# What does this patch of an RNA methyltransferase ask of a nanobody?

What do you do with an arginine that sits at the edge of a patch made largely of alanine, valine, leucine and glycine? That is the puzzle on our target, an RNA methyltransferase from *Amnibacterium*, and the binder facing it is a nanobody.

The target reads: MADDPELAERVRALLRAVPDVVERRMFGSLGFLVGGVLRVGVGRHADHVMLARVPRSAEAAALVEPGVGRAIMRGRPVRGWLFLQDEAVASDDALARRVRLALDAEA

The starting nanobody reads: QVQLQESGGGLVQAGGSLRLSCAASGSTSSIDASGWYRQAPGKEREFVAAISSDGSANYADSVKGRFTISRDNAKNTVYLQMNSLKPEDTAVYYCAVSFSGEIFGGYWGQGTQVTVSS

Computed backbone of the complex, before any changes:
Amino acid sequence: MADDPELAERVRALLRAVPDVVERRMFGSLGFLVGGVLRVGVGRHADHVMLARVPRSAEAAALVEPGVGRAIMRGRPVRGWLFLQDEAVASDDALARRVRLALDAEA
Amino acid sequence: QVQLQESGGGLVQAGGSLRLSCAASGSTSSIDASGWYRQAPGKEREFVAAISSDGSANYADSVKGRFTISRDNAKNTVYLQMNSLKPEDTAVYYCAVSFSGEIFGGYWGQGTQVTVSS
């Protein structure tokens, strides 16, 4: 179990005014679904603490930031998803930006 | 050791042009994502342009139509062509990249000064 209850609470707080949010435990993480679509996953893994969607138009800019990487799923890089390390979500402003982008991303 | 060497900055009159280059060395992998950011004195660093490995480019509104980002994958080099320069474009410009053989990016250059006189 890769829980991070403090980071999960910070994400939960940012989603408080967003309708149709459901939390679901998913493969070692806590998933935040909005309108039935997974937007953010929180959980401490070997190389990331958060999984987040990203709009196509913001992906390249995000990928060059410290602590931000292209998500690996089933051993393959996946466009439209980011792995985020602690430094990429450390400040409240940084976390808010990541969550906003995840909400704005294509379904 | 990964190293980014920025070049092409300098002093230019308003309405002029400059071409910035950012050459990456010390990596066994090709550039994945790359971009340019800038920071004027007393201001926060701001996004200028980014280009993905498939060639898709995105620009800040303040530079659209004047700046063009491009890449030369064979040389592991990223370029920023800056035309119709204005005094408000004055800043230190930073190149940033990620590499396809590495999950995480965060490689940034030391910056190159661009000064646009009126």
């Amino acid at each position: 179990m890769a829980d991070d209850p403090e980071l999960a609470e910070r994400v939960r707080a940012l989603l408080r005014a967003v309708p149709d949010v459901v939390e679901r435990r998913m493969f070692g993480s806590l998933g935040f679904l909005v309108g039935g679509v997974l937007r953010v996953g929180v959980g401490r893994h070997a190389d990331h603490v958060m999984l987040a969607r990203v709009p196509r138009s913001a992906e390249a800019a995000a990928l060059v930031e410290p602590g931000v990487g292209r998500a690996i799923m089933r051993g393959r890089p996946v466009r439209g998803w980011l792995f985020l390390q602690d430094e990429a979500v450390a400040s409240d402003d940084a976390l808010a930006r990541r969550v906003r982008l995840a909400l704005d991303a294509e379904a | 050791q990964v190293q980014l060497q920025e070049s092409g900055g300098g002093l230019v009159q308003a309405g002029g042009s400059l071409r910035l280059s950012c050459a990456a060395s010390g990596s066994t992998s090709s550039i994945d994502a790359s971009g340019w950011y800038r920071q004027a004195p007393g201001k926060e660093r701001e996004f200028v342009a980014a280009i993905s490995s498939d060639g898709s480019a995105n620009y800040a509104d303040s530079v659209k139509g004047r700046f063009t980002i491009s890449r030369d994958n064979a040389k592991n080099t990223v370029y920023l062509q800056m035309n119709s320069l204005k005094p408000e474009d004055t800043a230190v410009y930073y190149c940033a990249v990620s590499f396809s053989g590495e999950i995480f990016g965060g490689y940034w250059g030391q910056g190159t000064q661009v000064t646009v006189s009126s």

Residues are counted straight along each chain as shown, not by an antibody scheme. Structures and outcomes alike are computed, not measured, so real experiments could disagree with any of them.

The arginine is the target's Arg70, and the nanobody's Asp32, in CDR1, meets it with a salt bridge. Around it, Ala33 and Ala50 sit on the target's helical residues Ala60, Ala61 and Leu63. CDR3 covers the strand: Ile103 touches Gly69 and Ile72, while Phe104 reaches Asp47, Gly67, Val68, Gly69, Phe83 and Gln85. Which of these contacts matter?

## 1. S52T and I103V

What would you expect S52T in CDR2 and I103V in CDR3 to do, together, to the strength of binding? Probably weaken it, the model predicts. Thr52 now rests on the target's Ala60, which Ser52 only brushed. Val103, however, keeps just loose contact with Val68, Gly69, Arg70 and Phe83, and loses isoleucine's hold on Ile72 and its backbone pairing with Arg70. Valine is smaller than isoleucine, which may be why it grips less.

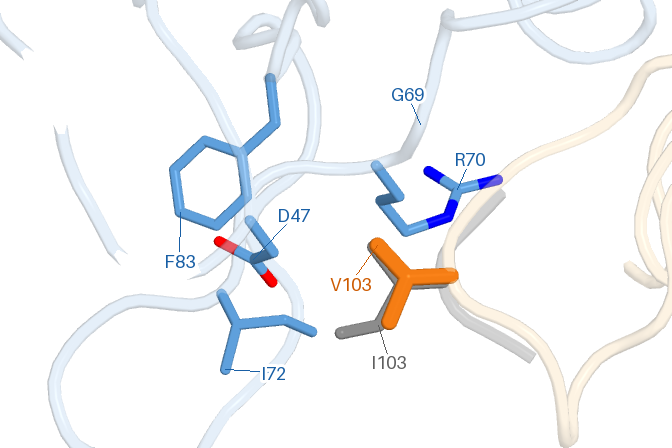
Close-up of I103V, with the old side chain in gray, the new one in orange, and the target's Asp47, Gly69, Arg70, Ile72 and Phe83 in blue. Here and below, any dashes link polar atoms that lie close in one sampled model; the description keeps to bonds found in a majority of the models.

## 2. S53V, D54E, S98R and F104S

Should this set, two swaps in CDR2 and two in CDR3, be avoided? Yes: predicted binding drops a long way against the parent sequence, still the starting design. Yet there are gains. Glu54 forms a salt bridge with the target's Arg79, and Arg98 packs on Leu63 and Gly69 and bonds to the backbone of Val68. Against that, Ser104 only grazes the strand that Phe104 covered, and Gly106 and Trp108 both lose their hydrogen bonds to Val64's backbone. That loosening may outweigh the gains, but four swaps at once cannot be untangled.

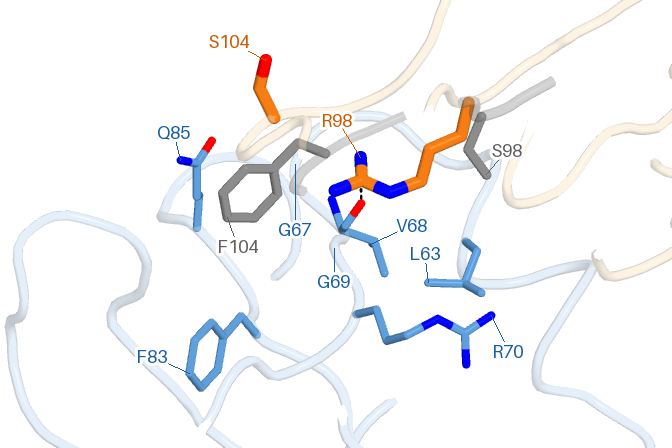
Close-up of F104S and S98R, with the target's Leu63, Gly67, Val68, Gly69, Arg70, Phe83 and Gln85.

## 3. A33S, S52E, S56T and N58D

Does the variant with A33S in CDR1 and S52E, S56T and N58D in CDR2 outperform the parent sequence, unchanged so far? No, it is predicted to underperform badly. Ser33 keeps Ala60 but loses Leu63. Glu52 gains a salt bridge with the target's Arg79, yet sits near Glu59, another negative charge, and that repulsion may cost something. Thr56, like Ser56, finds no lasting partner, and Asp58 still touches Ser57.

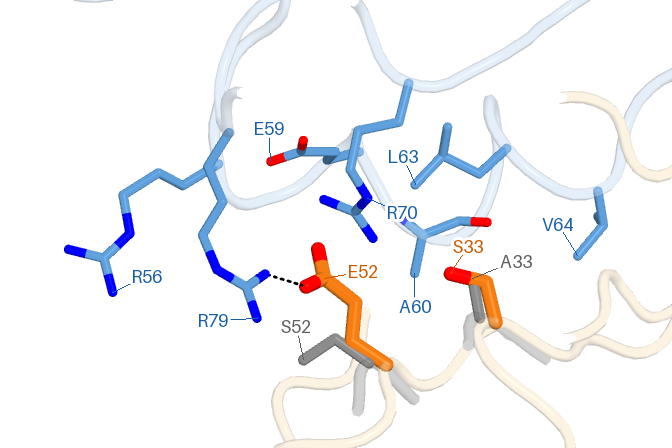
Close-up of A33S and S52E, with the target's Arg56, Glu59, Ala60, Leu63, Val64, Arg70 and Arg79.

## 4. F104G and G106L

What do F104G and G106L, both in CDR3, do to binding? They strengthen it, by prediction, and this variant becomes the parent sequence. Gly104 gives up nearly everything Phe104 held, leaving only light contact with Gly67, Val68, Gly69 and Gln85. Leu106, where glycine had offered only a backbone bond to Val64, now packs on Val64, Glu65 and Pro66. Leucine's greasy side chain may repay the lost ring, though the two swaps are not separated here. Nearby, Asp54 settles against Arg79.

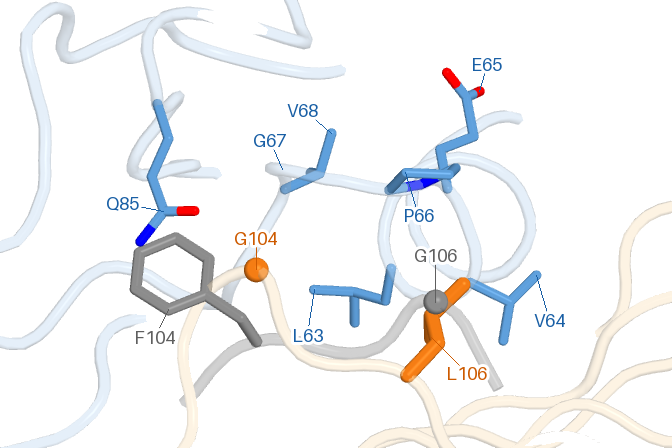
Close-up of F104G and G106L, with the target's Leu63, Val64, Glu65, Pro66, Gly67, Val68 and Gln85.

## 5. A33N and L106F

Gain, loss or no change from A33N in CDR1 with L106F in CDR3? A large loss, according to the model. Ala33 had packed on the target's Leu63, and Leu106 on Val64, Glu65 and Pro66. The variant's placement on the target is too uncertain to read new contacts from. Asparagine is larger and more polar than alanine, which may suit Leu63 poorly, but the blame stays shared.

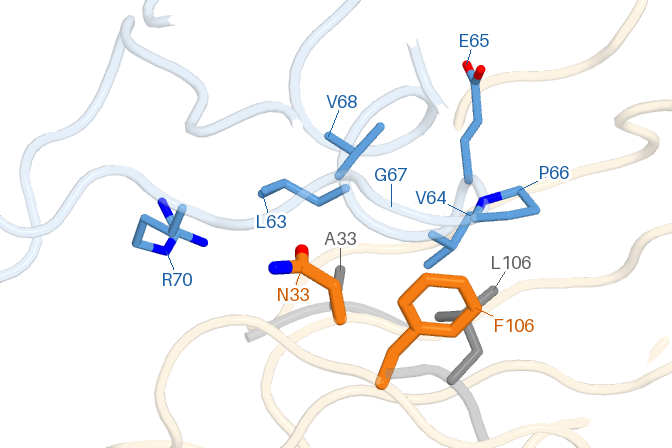
Close-up of L106F and A33N, with the target's Leu63, Val64, Glu65, Pro66, Gly67, Val68 and Arg70.

## 6. S34P, I51N, N58P and G104M

What would you expect from S34P in CDR1, I51N and N58P in CDR2, and G104M in CDR3? Probably much weaker binding, on the model's account. In the parent sequence, Asn58 does real work, bonding to the backbone of the target's Ser57, Ala60 and Ala61. Proline's side chain cannot make such bonds, a possible part of the loss. Ser34, Ile51 and Gly104 made only light contact. No dependable arrangement emerges for the variant, so the rest goes unexplained.

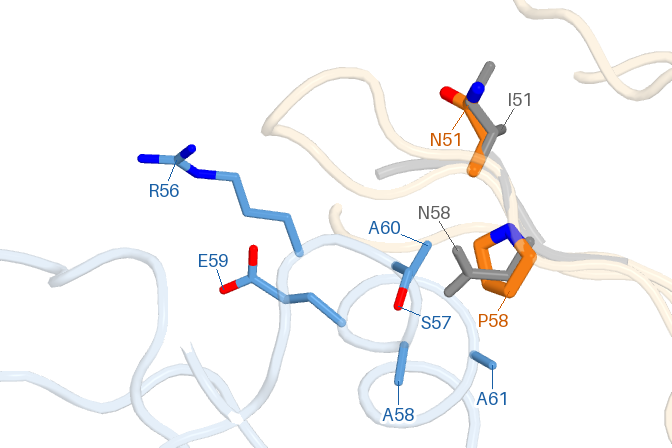
Close-up of N58P and I51N, the variant laid onto the earlier design's pose, with the target's Arg56, Ser57, Ala58, Glu59, Ala60 and Ala61.

## 7. N58T, S98A, I103W and L106E

Should N58T in CDR2, with S98A, I103W and L106E in CDR3, be avoided? Not necessarily; the prediction is neutral, and the parent sequence stays. Glu106 loses all three of leucine's contacts. Trp103 keeps isoleucine's partners Asp47, Gly69 and Phe83 and adds Gly67, Val68 and Gln85. Thr58 retains a bond to Ser57's backbone, and Ala98 packs on Val64. Tryptophan's large surface may offset what glutamate gives away.

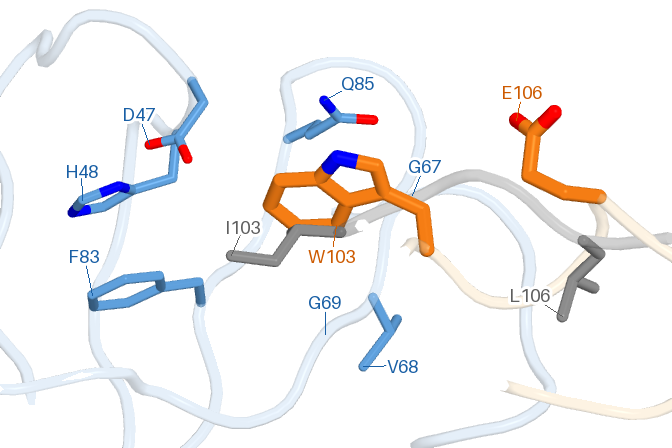
Close-up of I103W and L106E, with the target's Asp47, His48, Gly67, Val68, Gly69, Phe83 and Gln85.

## 8. G35R and I103V

Does the variant with G35R in CDR1 and I103V in CDR3 outperform the parent sequence? No, it falls far behind in the prediction. Gly35 sat lightly near the target's Val64, while Ile103 packed on Asp47, Gly69 and Phe83, its backbone bonded to Gln85. The model cannot settle how this variant sits. A large, charged arginine in place of glycine beside a valine is a plausible culprit, but I103V came along too.

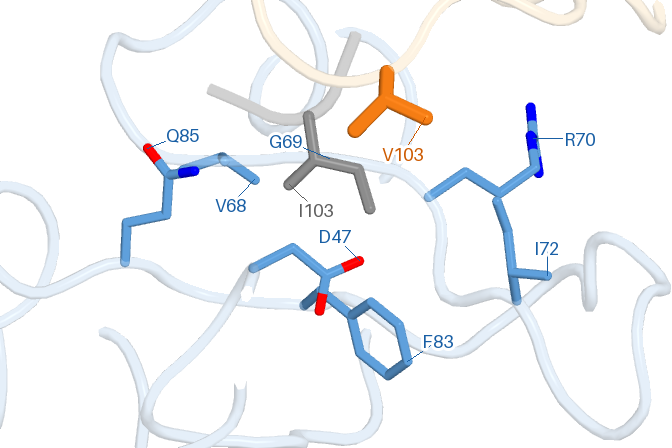
Close-up of I103V, the variant laid onto the earlier design's pose, with the target's Asp47, Val68, Gly69, Arg70, Ile72, Phe83 and Gln85.

## 9. I51R and L106V

What do I51R in CDR2 and L106V in CDR3 do to binding? They are predicted to weaken it. Arg51 brushes the target's Ala60 just as Ile51 did. Val106 keeps Val64 and Glu65 but lets go of Pro66. Valine is smaller than leucine, so it may simply cover less, though arginine's share remains open.

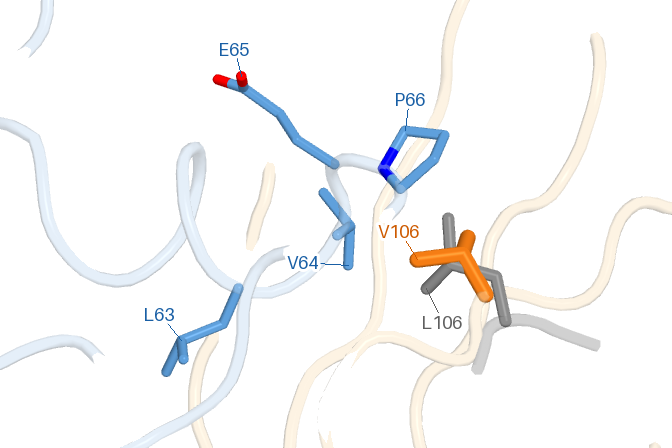
Close-up of L106V, with the target's Leu63, Val64, Glu65 and Pro66.

## 10. N58K and L106Y

Gain, loss or no change from N58K in CDR2 and L106Y in CDR3? Loss, and a large one in the model. Lys58 merely skims Ser57, without asparagine's bonds to the helix backbone. Tyr106 keeps Pro66 and gains a hydrogen bond to the target's Glu87, but leaves Val64 and Glu65. A bulky ring may fit poorly where leucine sat; the pair cannot be split.

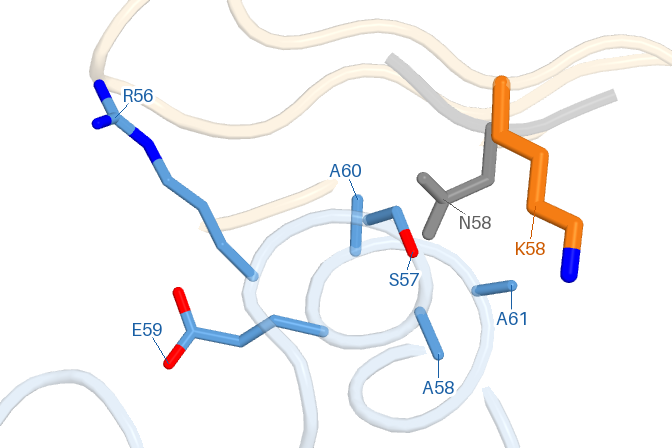
Close-up of N58K, with the target's Arg56, Ser57, Ala58, Glu59, Ala60 and Ala61.

## 11. S53P and S56R

What would you expect S53P and S56R, both in CDR2, to do to the strength of binding? Probably nothing, says the prediction. Pro53 skims the target's Arg70, as serine did. The binder's Arg56 packs on the target's own Arg56, but with Arg79 also near, positive charge faces positive charge. That repulsion may cancel the added contact.

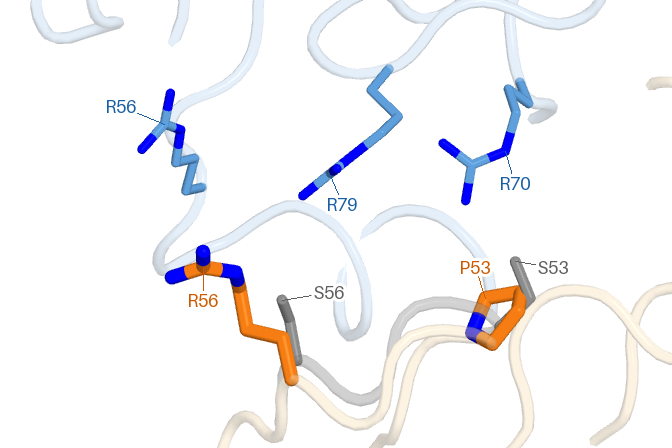
Close-up of S56R and S53P, with the target's Arg56, Arg70 and Arg79.

## 12. S34E, A50V, S98D and G104R

Should S34E in CDR1, A50V in CDR2, and S98D and G104R in CDR3 be avoided together? Yes, predicted binding drops severely. Ala50 had packed on the target's Ala60; Ser34 lay near Val64, Ser98 near Leu63, and Gly104 along the strand. The variant's own contacts cannot be trusted. New charges beside Val64 and Leu63, both greasy, are a likely burden.

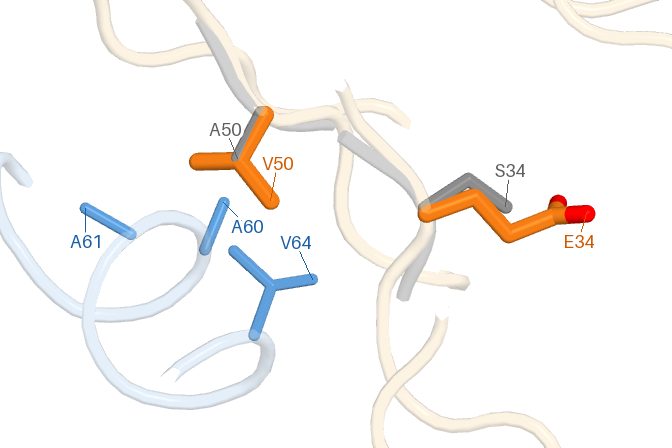
Close-up of A50V and S34E, the variant laid onto the earlier design's pose, with the target's Ala60, Ala61 and Val64.

## 13. S98M and G104E

Does the variant with S98M and G104E, both in CDR3, outperform the parent sequence? No, it is expected to underperform. Met98 does pack on the target's Leu63, which serine only brushed. Glu104 loses even glycine's light contact with Gly67, Val68, Gly69 and Gln85. A larger, charged side chain may not suit that close approach, though methionine could share the blame.

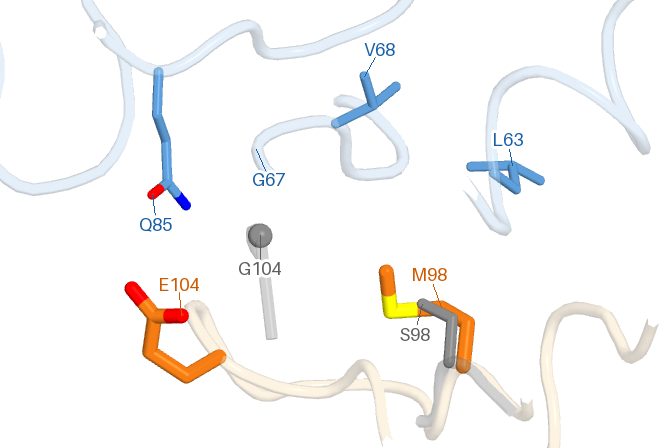
Close-up of S98M and G104E, with the target's Leu63, Gly67, Val68 and Gln85.

## 14. L106F

What does L106F in CDR3, now alone, do to binding? It weakens it, the model predicts. Yet Phe106 packs on the same Val64, Glu65 and Pro66 as leucine, so the contacts do not explain the loss. The bulk of the aromatic ring is one possible reason. Since A33N with this swap fared far worse, asparagine probably added harm there.

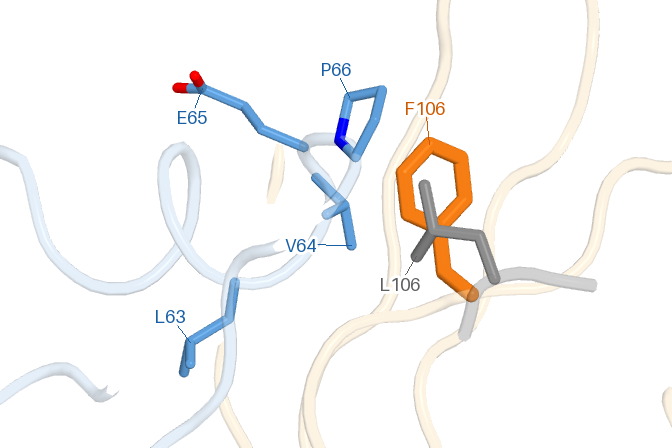
Close-up of L106F, with the target's Leu63, Val64, Glu65 and Pro66.

## 15. S52T

Gain, loss or no change from S52T in CDR2, on its own? Gain, in the prediction, and this variant is the new parent sequence. Thr52 still packs on the target's Ala60, and neighboring Ala50 now reaches Val64 as well. Threonine's extra methyl may suit this greasy helix. Looking back, suspicion in the first variant shifts towards I103V.

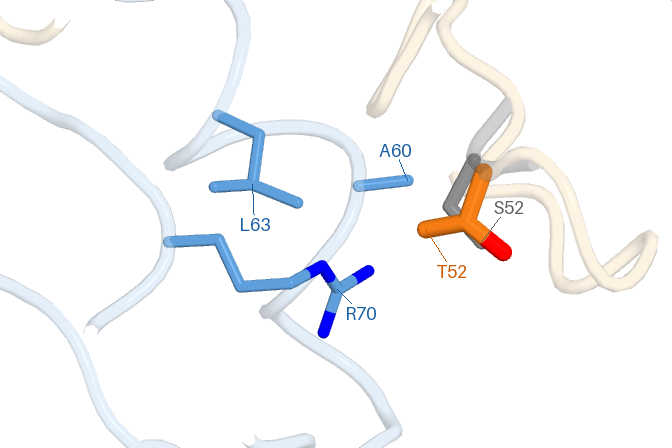
Close-up of S52T, with the target's Ala60, Leu63 and Arg70.

## 16. L106I

What would you expect L106I in CDR3 to do to the strength of binding? Probably nothing, by the model's reckoning. Ile106 keeps Val64 and Glu65 but loses Pro66, and Ala50 loses its contact with Val64. Isoleucine matches leucine in size and greasiness, which may be enough.

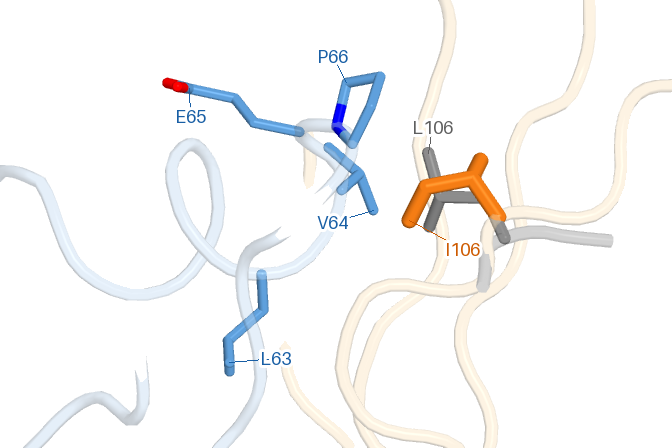
Close-up of L106I, with the target's Leu63, Val64, Glu65 and Pro66.

## 17. N58D

Should N58D in CDR2 be avoided? Not necessarily; it is predicted to be neutral. That is surprising, because Asp58 packs only on the target's Ala61 and loses asparagine's bonds to the backbone of Ser57, Ala60 and Ala61. The contacts suggest a cost that the prediction does not show.

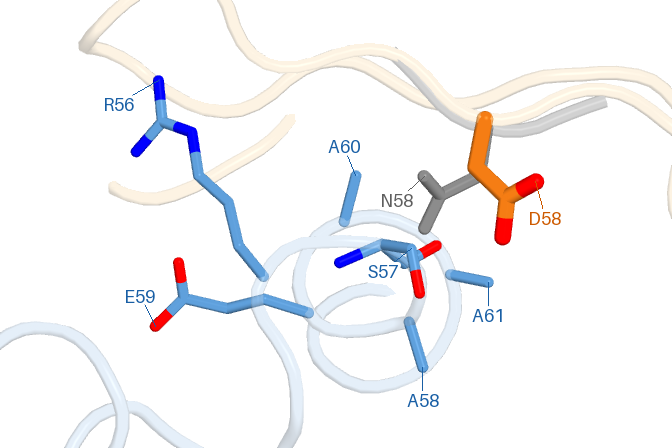
Close-up of N58D, with the target's Arg56, Ser57, Ala58, Glu59, Ala60 and Ala61.

## 18. S56I, N58D, S100L and G105I

Does the variant with S56I and N58D in CDR2, and S100L and G105I in CDR3, outperform the parent sequence? Yes, the model puts it ahead, and it takes over as parent. Leu100 packs on the target's Pro77, which Ser100 only skimmed. Ile56 and Asp58 make light contact at best, and Ile105 has no lasting partner. Leucine's greasy contact may help, but the credit belongs to the group.

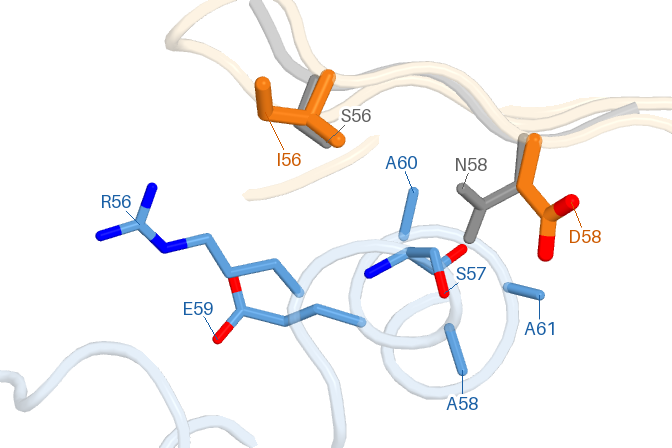
Close-up of N58D and S56I, with the target's Arg56, Ser57, Ala58, Glu59, Ala60 and Ala61.

## 19. A50M and S98I

What do A50M in CDR2 and S98I in CDR3 do to binding? They weaken it greatly, in the prediction. Ala50 had packed on the target's Ala60, and Ser98 had bonded to Leu63's backbone. Isoleucine's side chain cannot make that hydrogen bond, a possible factor alongside methionine's bulk. The variant's position is again too unsure to say more.

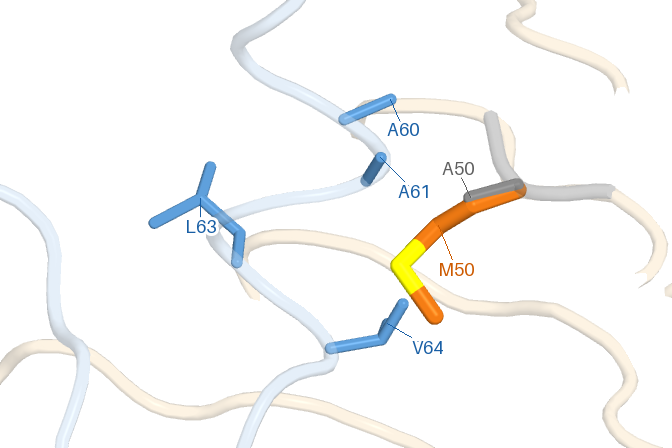
Close-up of A50M, the variant laid onto the earlier design's pose, with the target's Ala60, Ala61, Leu63 and Val64.

## What does this target want from a binder?

The best design overall is the variant with S56I, N58D, S100L and G105I, which also carries S52T, F104G and G106L. It is predicted to bind far better than the start.

The final nanobody reads: QVQLQESGGGLVQAGGSLRLSCAASGSTSSIDASGWYRQAPGKEREFVAAITSDGIADYADSVKGRFTISRDNAKNTVYLQMNSLKPEDTAVYYCAVSFLGEIGILYWGQGTQVTVSS

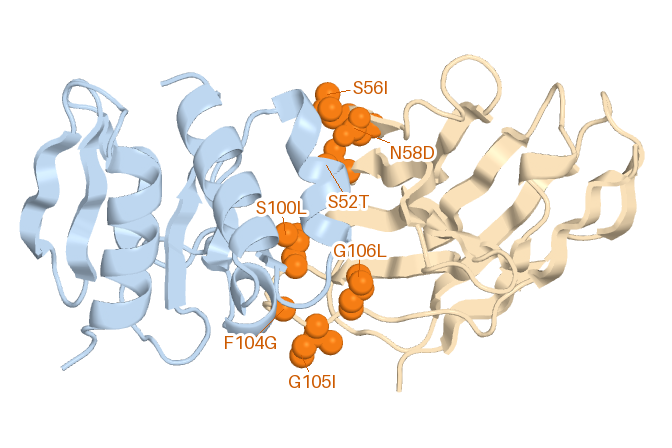
The whole final complex, with the target in pale blue, the binder in pale orange, and the side chains that differ from the start as orange spheres.

So what do the predictions favor? At binder position 106, facing Val64, Glu65 and Pro66, a mid-sized greasy side chain: leucine or isoleucine. Phenylalanine loses on its own, valine and tyrosine lose in company, and glutamate breaks even only alongside Trp103. At 103, isoleucine or tryptophan covers the strand, while valine appears only in losing variants.

Small residues seem to matter where the chains run close. Every replacement of Gly104 loses, as does every replacement of Ala33 or Ala50, though never in isolation. Threonine at 52 is the clearest single gain. Leucine at 100, towards Pro77, looks promising but shares its credit. Position 58 tolerates aspartate; lysine and proline there appear only in poor company.

For the charges, Asp32 answers Arg70 and Asp54 answers Arg79 in the final model. Asp32 was never varied, so its worth is inferred from contacts alone. Best avoided, on this evidence, are new charges near Val64 and Leu63, and bulk where glycine or alanine already fits.